Scientist: The target is a bacterial carbohydrate-binding domain-containing protein, or possibly one domain of it: MAFKVRLFPGAPDYETLHVAKLTCFPLETRDYRPYSQVRICFAADALHLQFLSFESKPLPDSRMEAILQFLDAGPPLRLSLQADGASMASAGDGSEPLDGVLVHTFEGEDLQGVYWGGNIIVSSHILGRCASGFSALPGATFRGNFYKTCENSRRPHYGCFFPADFSLSREDPRNFGEFVVIDY

The starting binder is a nanobody: QVQLQQSGGGLVQAGGSLRLSCAASGRTSSIYVMGWFRQAPGKEREFVGGILWDGGYTTYADSVRGRFTISRDDAKATVYLQMNSLKPEDTAVYYCATGRSISNNGLLDKNAIWGQGTQVTVSS

Backbone model:
Amino acid sequence: MAFKVRLFPGAPDYETLHVAKLTCFPLETRDYRPYSQVRICFAADALHLQFLSFESKPLPDSRMEAILQFLDAGPPLRLSLQADGASMASAGDGSEPLDGVLVHTFEGEDLQGVYWGGNIIVSSHILGRCASGFSALPGATFRGNFYKTCENSRRPHYGCFFPADFSLSREDPRNFGEFVVIDY
Amino acid sequence: QVQLQQSGGGLVQAGGSLRLSCAASGRTSSIYVMGWFRQAPGKEREFVGGILWDGGYTTYADSVRGRFTISRDDAKATVYLQMNSLKPEDTAVYYCATGRSISNNGLLDKNAIWGQGTQVTVSS
Repeated sequence: MAFKVRLFPGAPDYETLHVAKLTCFPLETRDYRPYSQVRICFAADALHLQFLSFESKPLPDSRMEAILQFLDAGPPLRLSLQADGASMASAGDGSEPLDGVLVHTFEGEDLQGVYWGGNIIVSSHILGRCASGFSALPGATFRGNFYKTCENSRRPHYGCFFPADFSLSREDPRNFGEFVVIDY
Repeated sequence: QVQLQQSGGGLVQAGGSLRLSCAASGRTSSIYVMGWFRQAPGKEREFVGGILWDGGYTTYADSVRGRFTISRDDAKATVYLQMNSLKPEDTAVYYCATGRSISNNGLLDKNAIWGQGTQVTVSS
């Protein structure tokens, strides 16, 4: 079942988006499964991702990540945010950061708990390095996954949205699920 | 190379408005994002807001959201910061910056270009 990704004709409204809930932690033995979620949409000629983790006391290298493959057998887009505020956006063979990226990190507390997160916004023109030939129109599909991980030995954990095999690379297409662009 | 020239600061009473300008010259085709930062005396520089040049998406620090607006004039390679409902705590030197990417925690691009700074003073 494909996860629904909205296309807005103008400004995005994140509160109306379907929420990708990262609740799968296949390696967890210590019951540390911080609830995390992602919102994703296309709007204002950009791709928008909001990472949100209800991890109240994150280690600095605790991380949320999106791996998105817009073209069959094409290079992925990689977006990540660490709890300490560090972020990364890259595409293709991965060594060069993307241009045209706006990052806004945040932290706070609501009725669900203390959280950290951020928005990463990538201009559609810049996505051409990994999405040439892809148009974010209603019905368009792409593949990928979302991850919540920390490799720090003090509190390691490996979470995902679509079920993933962490013995494989997070960029391995066998770890990907389907996304579909909608306008409703 | 890109060069940034700022203008528009000054002294204003609380509740007033100012509009800052940041005009880019030189290799302006390499502008992907523009941002506004501010630094009060004795404090660290803080993010005010940013604009993604393609598509014009903007984001703002919580302390200014709803009061400040960033816009651009593509033909003049100029970004504006419209500051409304000014408060004494908005007093600072305001800097515009451009680079490949901007984060509210600082610039992602170590080669970012900064404007010269513009003083804004808000009296109570």

Where does it sit?

Colleague: On a site built around the target's strand from Val101 to Thr105, the preceding loop with Asp99 and Gly100, and a neighbouring patch around Ile121 and Ser123. The binder's CDR3 loop pairs with the strand through backbone hydrogen bonds, while CDR2 covers the patch. Numbering is sequential along each chain, with no antibody scheme. Every structure, gain, loss and tie here is computed rather than measured.

Scientist: Is the variant with binder mutations S101L and S103I better, worse or tied with the start?

Colleague: Far worse, by prediction. The two CDR3 serines originally rest against target Val101 and Val103, and the variant has no reliable placement. Bulkier side chains may disturb the strand pairing, but neither mutation can be blamed alone.

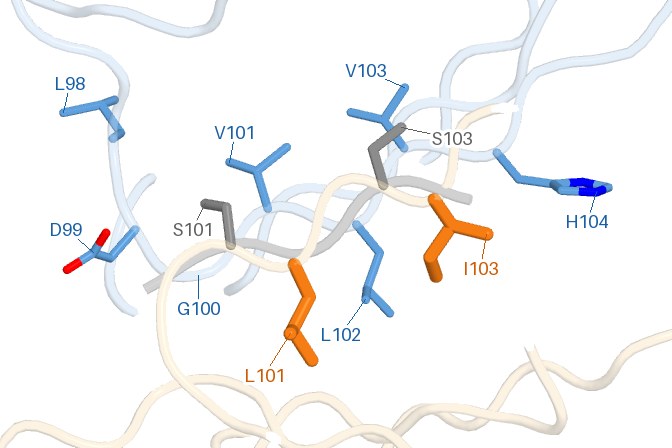
S101L and S103I beside target Leu98 to His104, with old side chains in gray, new ones in orange and target residues in blue. These views use one predicted model apiece and draw its polar contacts as dashes; the discussion ignores those that don't recur across predictions.

Scientist: Is binding lower or higher after L52W?

Colleague: Predicted binding is much lower. Binder Leu52, in CDR2, nestles against target Gly100, Ile121 and Ser123. With tryptophan, no convincing complex emerges, suggesting that its large ring fits this space poorly.

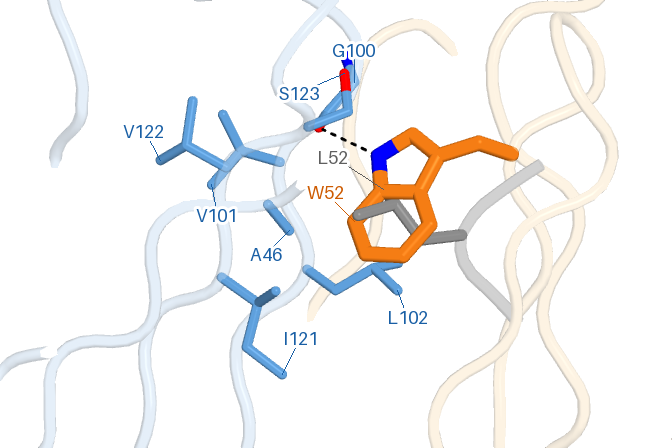
L52W near target Gly100, Ile121 and Ser123.

Scientist: How do R100M and N105M together alter recognition of the target?

Colleague: Modelled recognition worsens. Binder Met100 keeps the backbone bond to target Gly100 and lies against Pro97 and Asp99, but loses arginine's salt bridge to Asp99. Binder Met105 gives up a hydrogen bond to target Thr105 and only grazes the surface. Either lost polar interaction could matter.

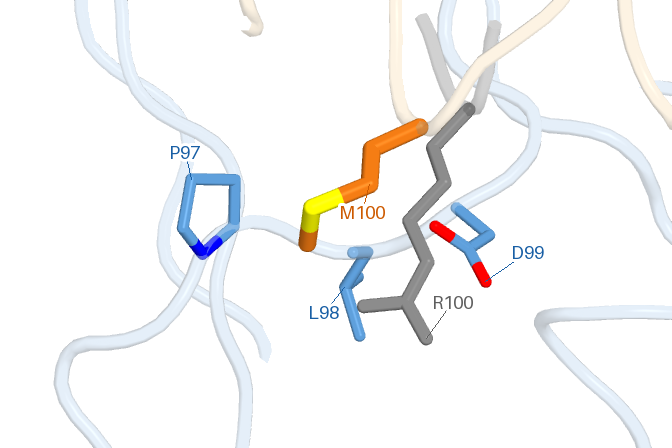
R100M beside target Pro97, Leu98 and Asp99.

Scientist: Tell me plainly, does D54N help or harm binding?

Colleague: Neither, really, in the prediction. Binder Asp54 hydrogen-bonds to target Ser123 and leans on His125, whereas asparagine only brushes them and Asp45. Those contacts seem to contribute little overall. The starting design remains our baseline.

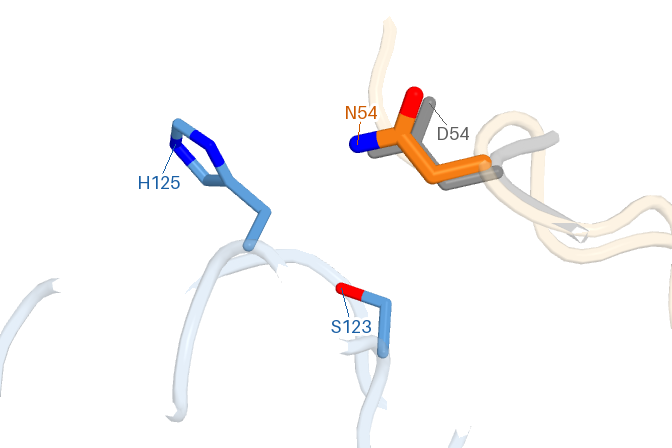
D54N next to target Ser123 and His125.

Scientist: How would you rate D54F with I102K?

Colleague: Far worse, as computed, with no dependable pose. In the baseline, binder Asp54 bonds to target Ser123, while binder Ile102 pairs its backbone with target Val101 and Val103 and contacts Leu102. A charged lysine may suit that nonpolar stretch badly, though the new phenylalanine could also be responsible.

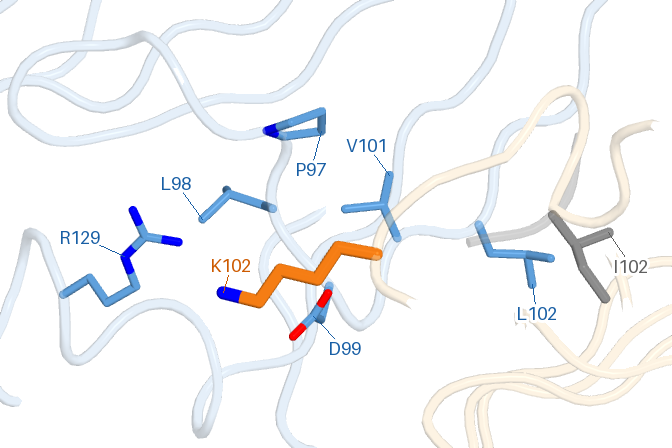
I102K, with the variant laid onto the earlier design's pose, near target Asp99, Val101 and Leu102.

Scientist: Does binding rise or fall with Y57F?

Colleague: It is predicted to rise, and this variant becomes the baseline. Binder Tyr57 lies against target Pro12, His48, Leu102 and Ile121, and phenylalanine keeps all but Leu102. Only the hydroxyl is removed, so this largely nonpolar patch may prefer a ring with no polar group to pull away from water.

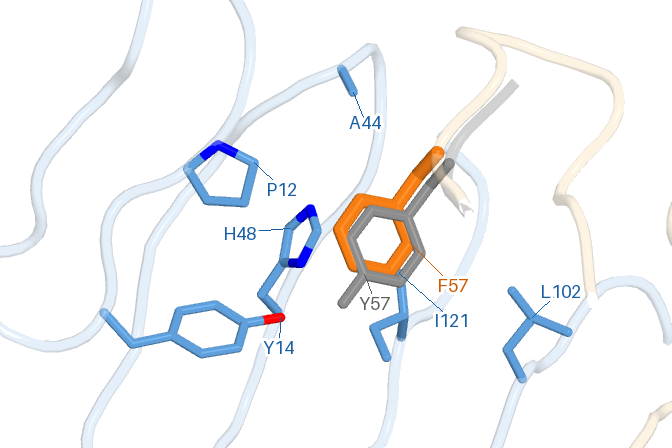
Y57F among target Pro12, His48, Leu102 and Ile121.

Scientist: What does R100K do to recognition?

Colleague: Predicted recognition is essentially unchanged, so arginine stays. In this baseline, binder Arg100 forms salt bridges with target Glu96 and Asp99. Lysine loses them but retains the positive charge, the packing against Asp99 and the backbone bond to Gly100. The specific bridges therefore look dispensable.

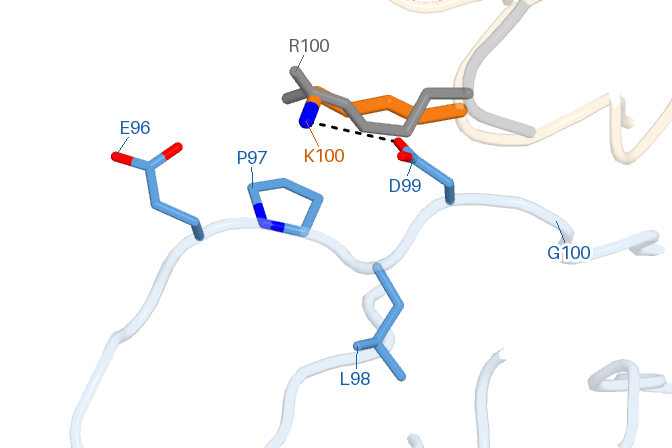
R100K near target Glu96, Asp99 and Gly100.

Scientist: Do G55R and S101Y together help or harm?

Colleague: They harm predicted binding severely. Binder Gly55 just skims target Ala44 and Asp45, and binder Ser101 sits against target Val101. With both enlarged, the nanobody cannot be placed with confidence. Crowding at either position is plausible.

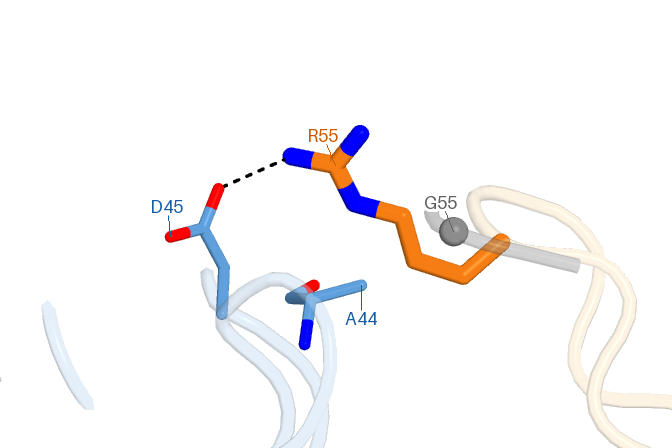
G55R beside target Ala44 and Asp45.

Scientist: Better, worse or a tie for L52I?

Colleague: Far worse in the prediction. Isoleucine keeps leucine's contacts with target Leu102, Ile121 and Ser123 but loses Gly100 and Val101. Gains elsewhere, including hydrogen bonds from binder Ser101 to the target backbone, don't compensate. The side chains are the same size, so branching closer to the backbone may be the problem.

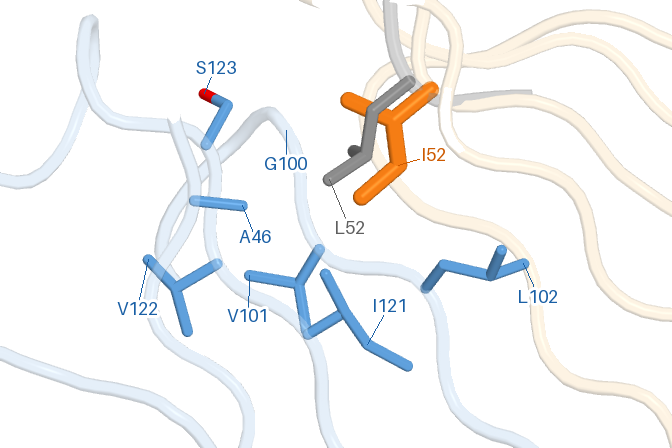
L52I among target Gly100, Val101, Leu102, Ile121 and Ser123.

Scientist: Is binding higher or lower with G55T?

Colleague: Much lower, as modelled. Threonine presses against target Asp45, which glycine hardly reaches. Binder Tyr32 loses contact with target Gly100, while binder Ser101 gains a bond to the backbone of target Leu98. CDR2 may need glycine's small size or backbone freedom, which would also fit the G55R variant.

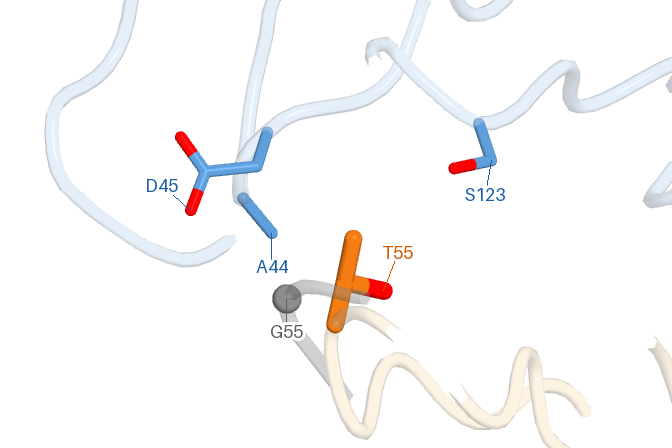
G55T near target Ala44, Asp45 and Ser123.

Scientist: How does T59L affect recognition?

Colleague: It is expected to worsen. Binder Thr59 hydrogen-bonds to target His104, whereas leucine can only rest against His104 and Leu102. Binder Phe57 and Asn104 pick up contacts, yet the result suggests that the hydroxyl's bond is worth more than the added packing.

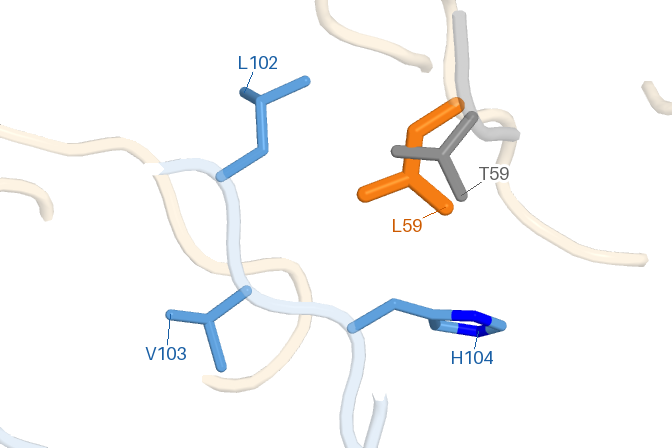
T59L beside target Leu102, Val103 and His104.

Scientist: Does combining Y32K and N104S help or hurt?

Colleague: It helps predicted binding, and both join Y57F in the baseline. In CDR1, Lys32 keeps tyrosine's contacts with target Asp99 and Gly100 but loses His125. Binder Ser104 preserves the hydrogen bonds to target Val103 and Thr105, with less packing against Thr105. Binder Phe57 and Thr59 now reach target Leu102, and binder Arg100 adds a backbone bond to target Val101. Lysine may complement the acidic loop, or serine may allow closer seating, but their shares are unclear.

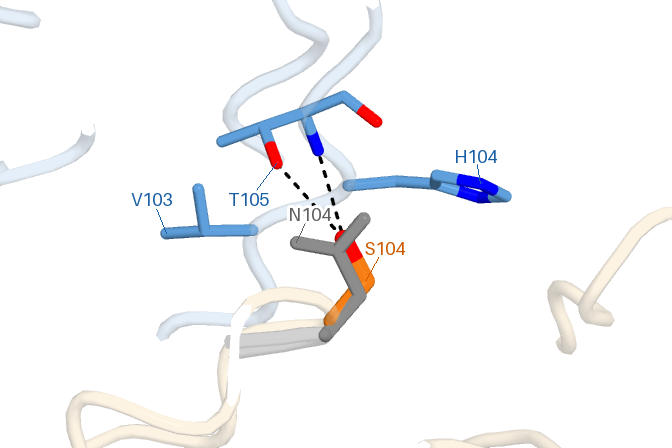
N104S alongside target Val103, His104 and Thr105.

Scientist: What is the verdict on S101V?

Colleague: Better, by prediction, and it is carried forward. Serine rests on target Val101, while the new valine only lightly touches target Ser87, Val101 and Val103, so the contacts don't explain the gain. Valine's preference for extended backbones might steady CDR3.

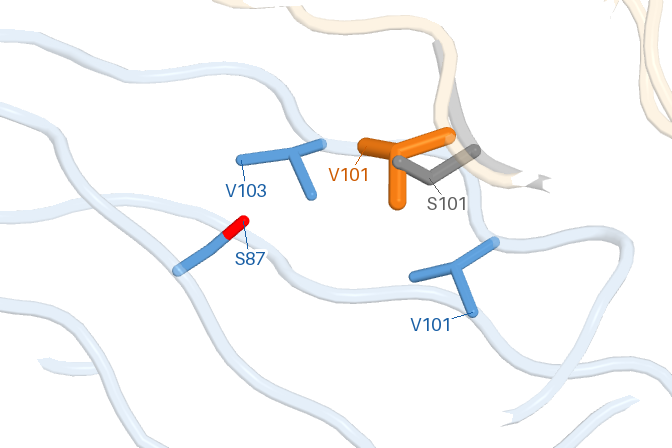
S101V near target Ser87, Val101 and Val103.

Scientist: Does L52F raise or lower binding?

Colleague: It lowers computed binding sharply. Phenylalanine keeps leucine's contacts and adds target Gly100 and Val101. However, binder Phe57 and Ile102 both lose target Leu102, and binder Thr59 loses its bond to target His104, which binder Phe47 now touches. The ring seems to gain contact by unseating its neighbours.

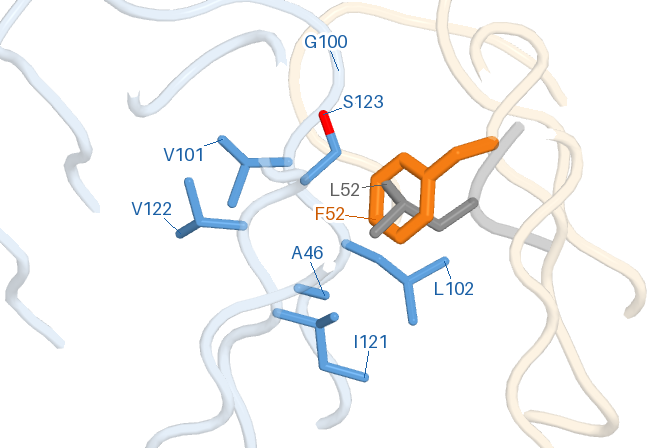
L52F among target Gly100, Val101, Leu102, Ile121 and Ser123.

Scientist: How does recognition change with L52I plus S104N, which restores the original asparagine?

Colleague: It worsens in the prediction. Isoleucine touches target Leu102, Ile121 and Ser123, just as leucine does. Asparagine keeps serine's bonds and adds one to target His104, and binder Leu107 reaches target Ala86. These contacts don't account for the decline, though the earlier result for L52I alone makes it a suspect.

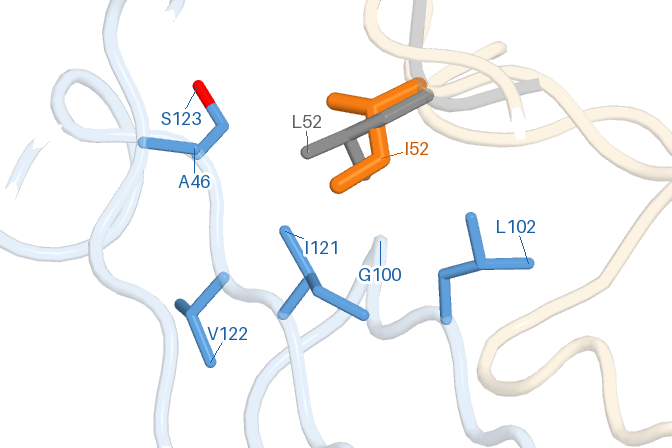
L52I beside target Leu102, Ile121 and Ser123.

Scientist: Which design is best overall?

Colleague: The one carrying Y32K, Y57F, S101V and N104S. Its predicted binding is far better than the start's, and its interface is modelled confidently: QVQLQQSGGGLVQAGGSLRLSCAASGRTSSIKVMGWFRQAPGKEREFVGGILWDGGFTTYADSVRGRFTISRDDAKATVYLQMNSLKPEDTAVYYCATGRVISSNGLLDKNAIWGQGTQVTVSS

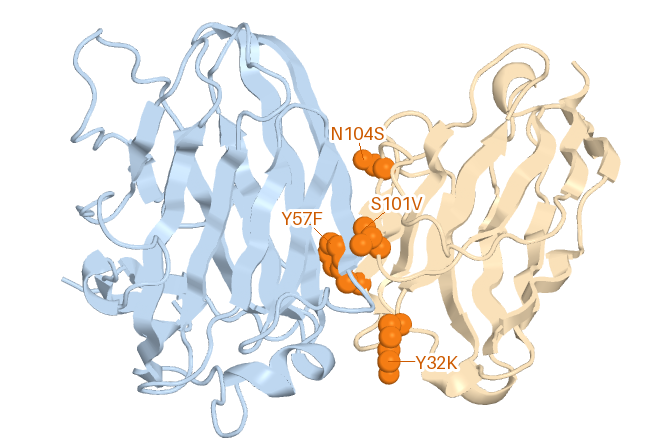
The final complex, with the target in pale blue, the binder in pale orange and the side chains changed by Y32K, Y57F, S101V and N104S as orange spheres.

Scientist: So what does this target want from a binder?

Colleague: The predictions favor a CDR3 whose positions 100, 102 and 104 pair their backbones with the target's Gly100 to Val103 stretch. On the binder, that goes with arginine or lysine at 100, valine at 101, and Ile102, Ser103 and Asn105 retained, although changes to those three appear only in double mutants. Binder Ser104 is favored together with Lys32, which sits by target Asp99.

In CDR2, they favor leucine at 52 and phenylalanine at 57 against target Leu102 and Ile121, glycine at 55, and threonine at 59 to bond with target His104. Binder position 54 tolerates asparagine.

They argue against aromatic residues or isoleucine at binder position 52 and against enlarging Gly55. More tentatively, they disfavor bulky residues at 101 and 103, a charge at 102, and methionines in place of the polar side chains at 100 and 105. Extra contact is a poor guide here, especially when it costs existing hydrogen bonds or packing.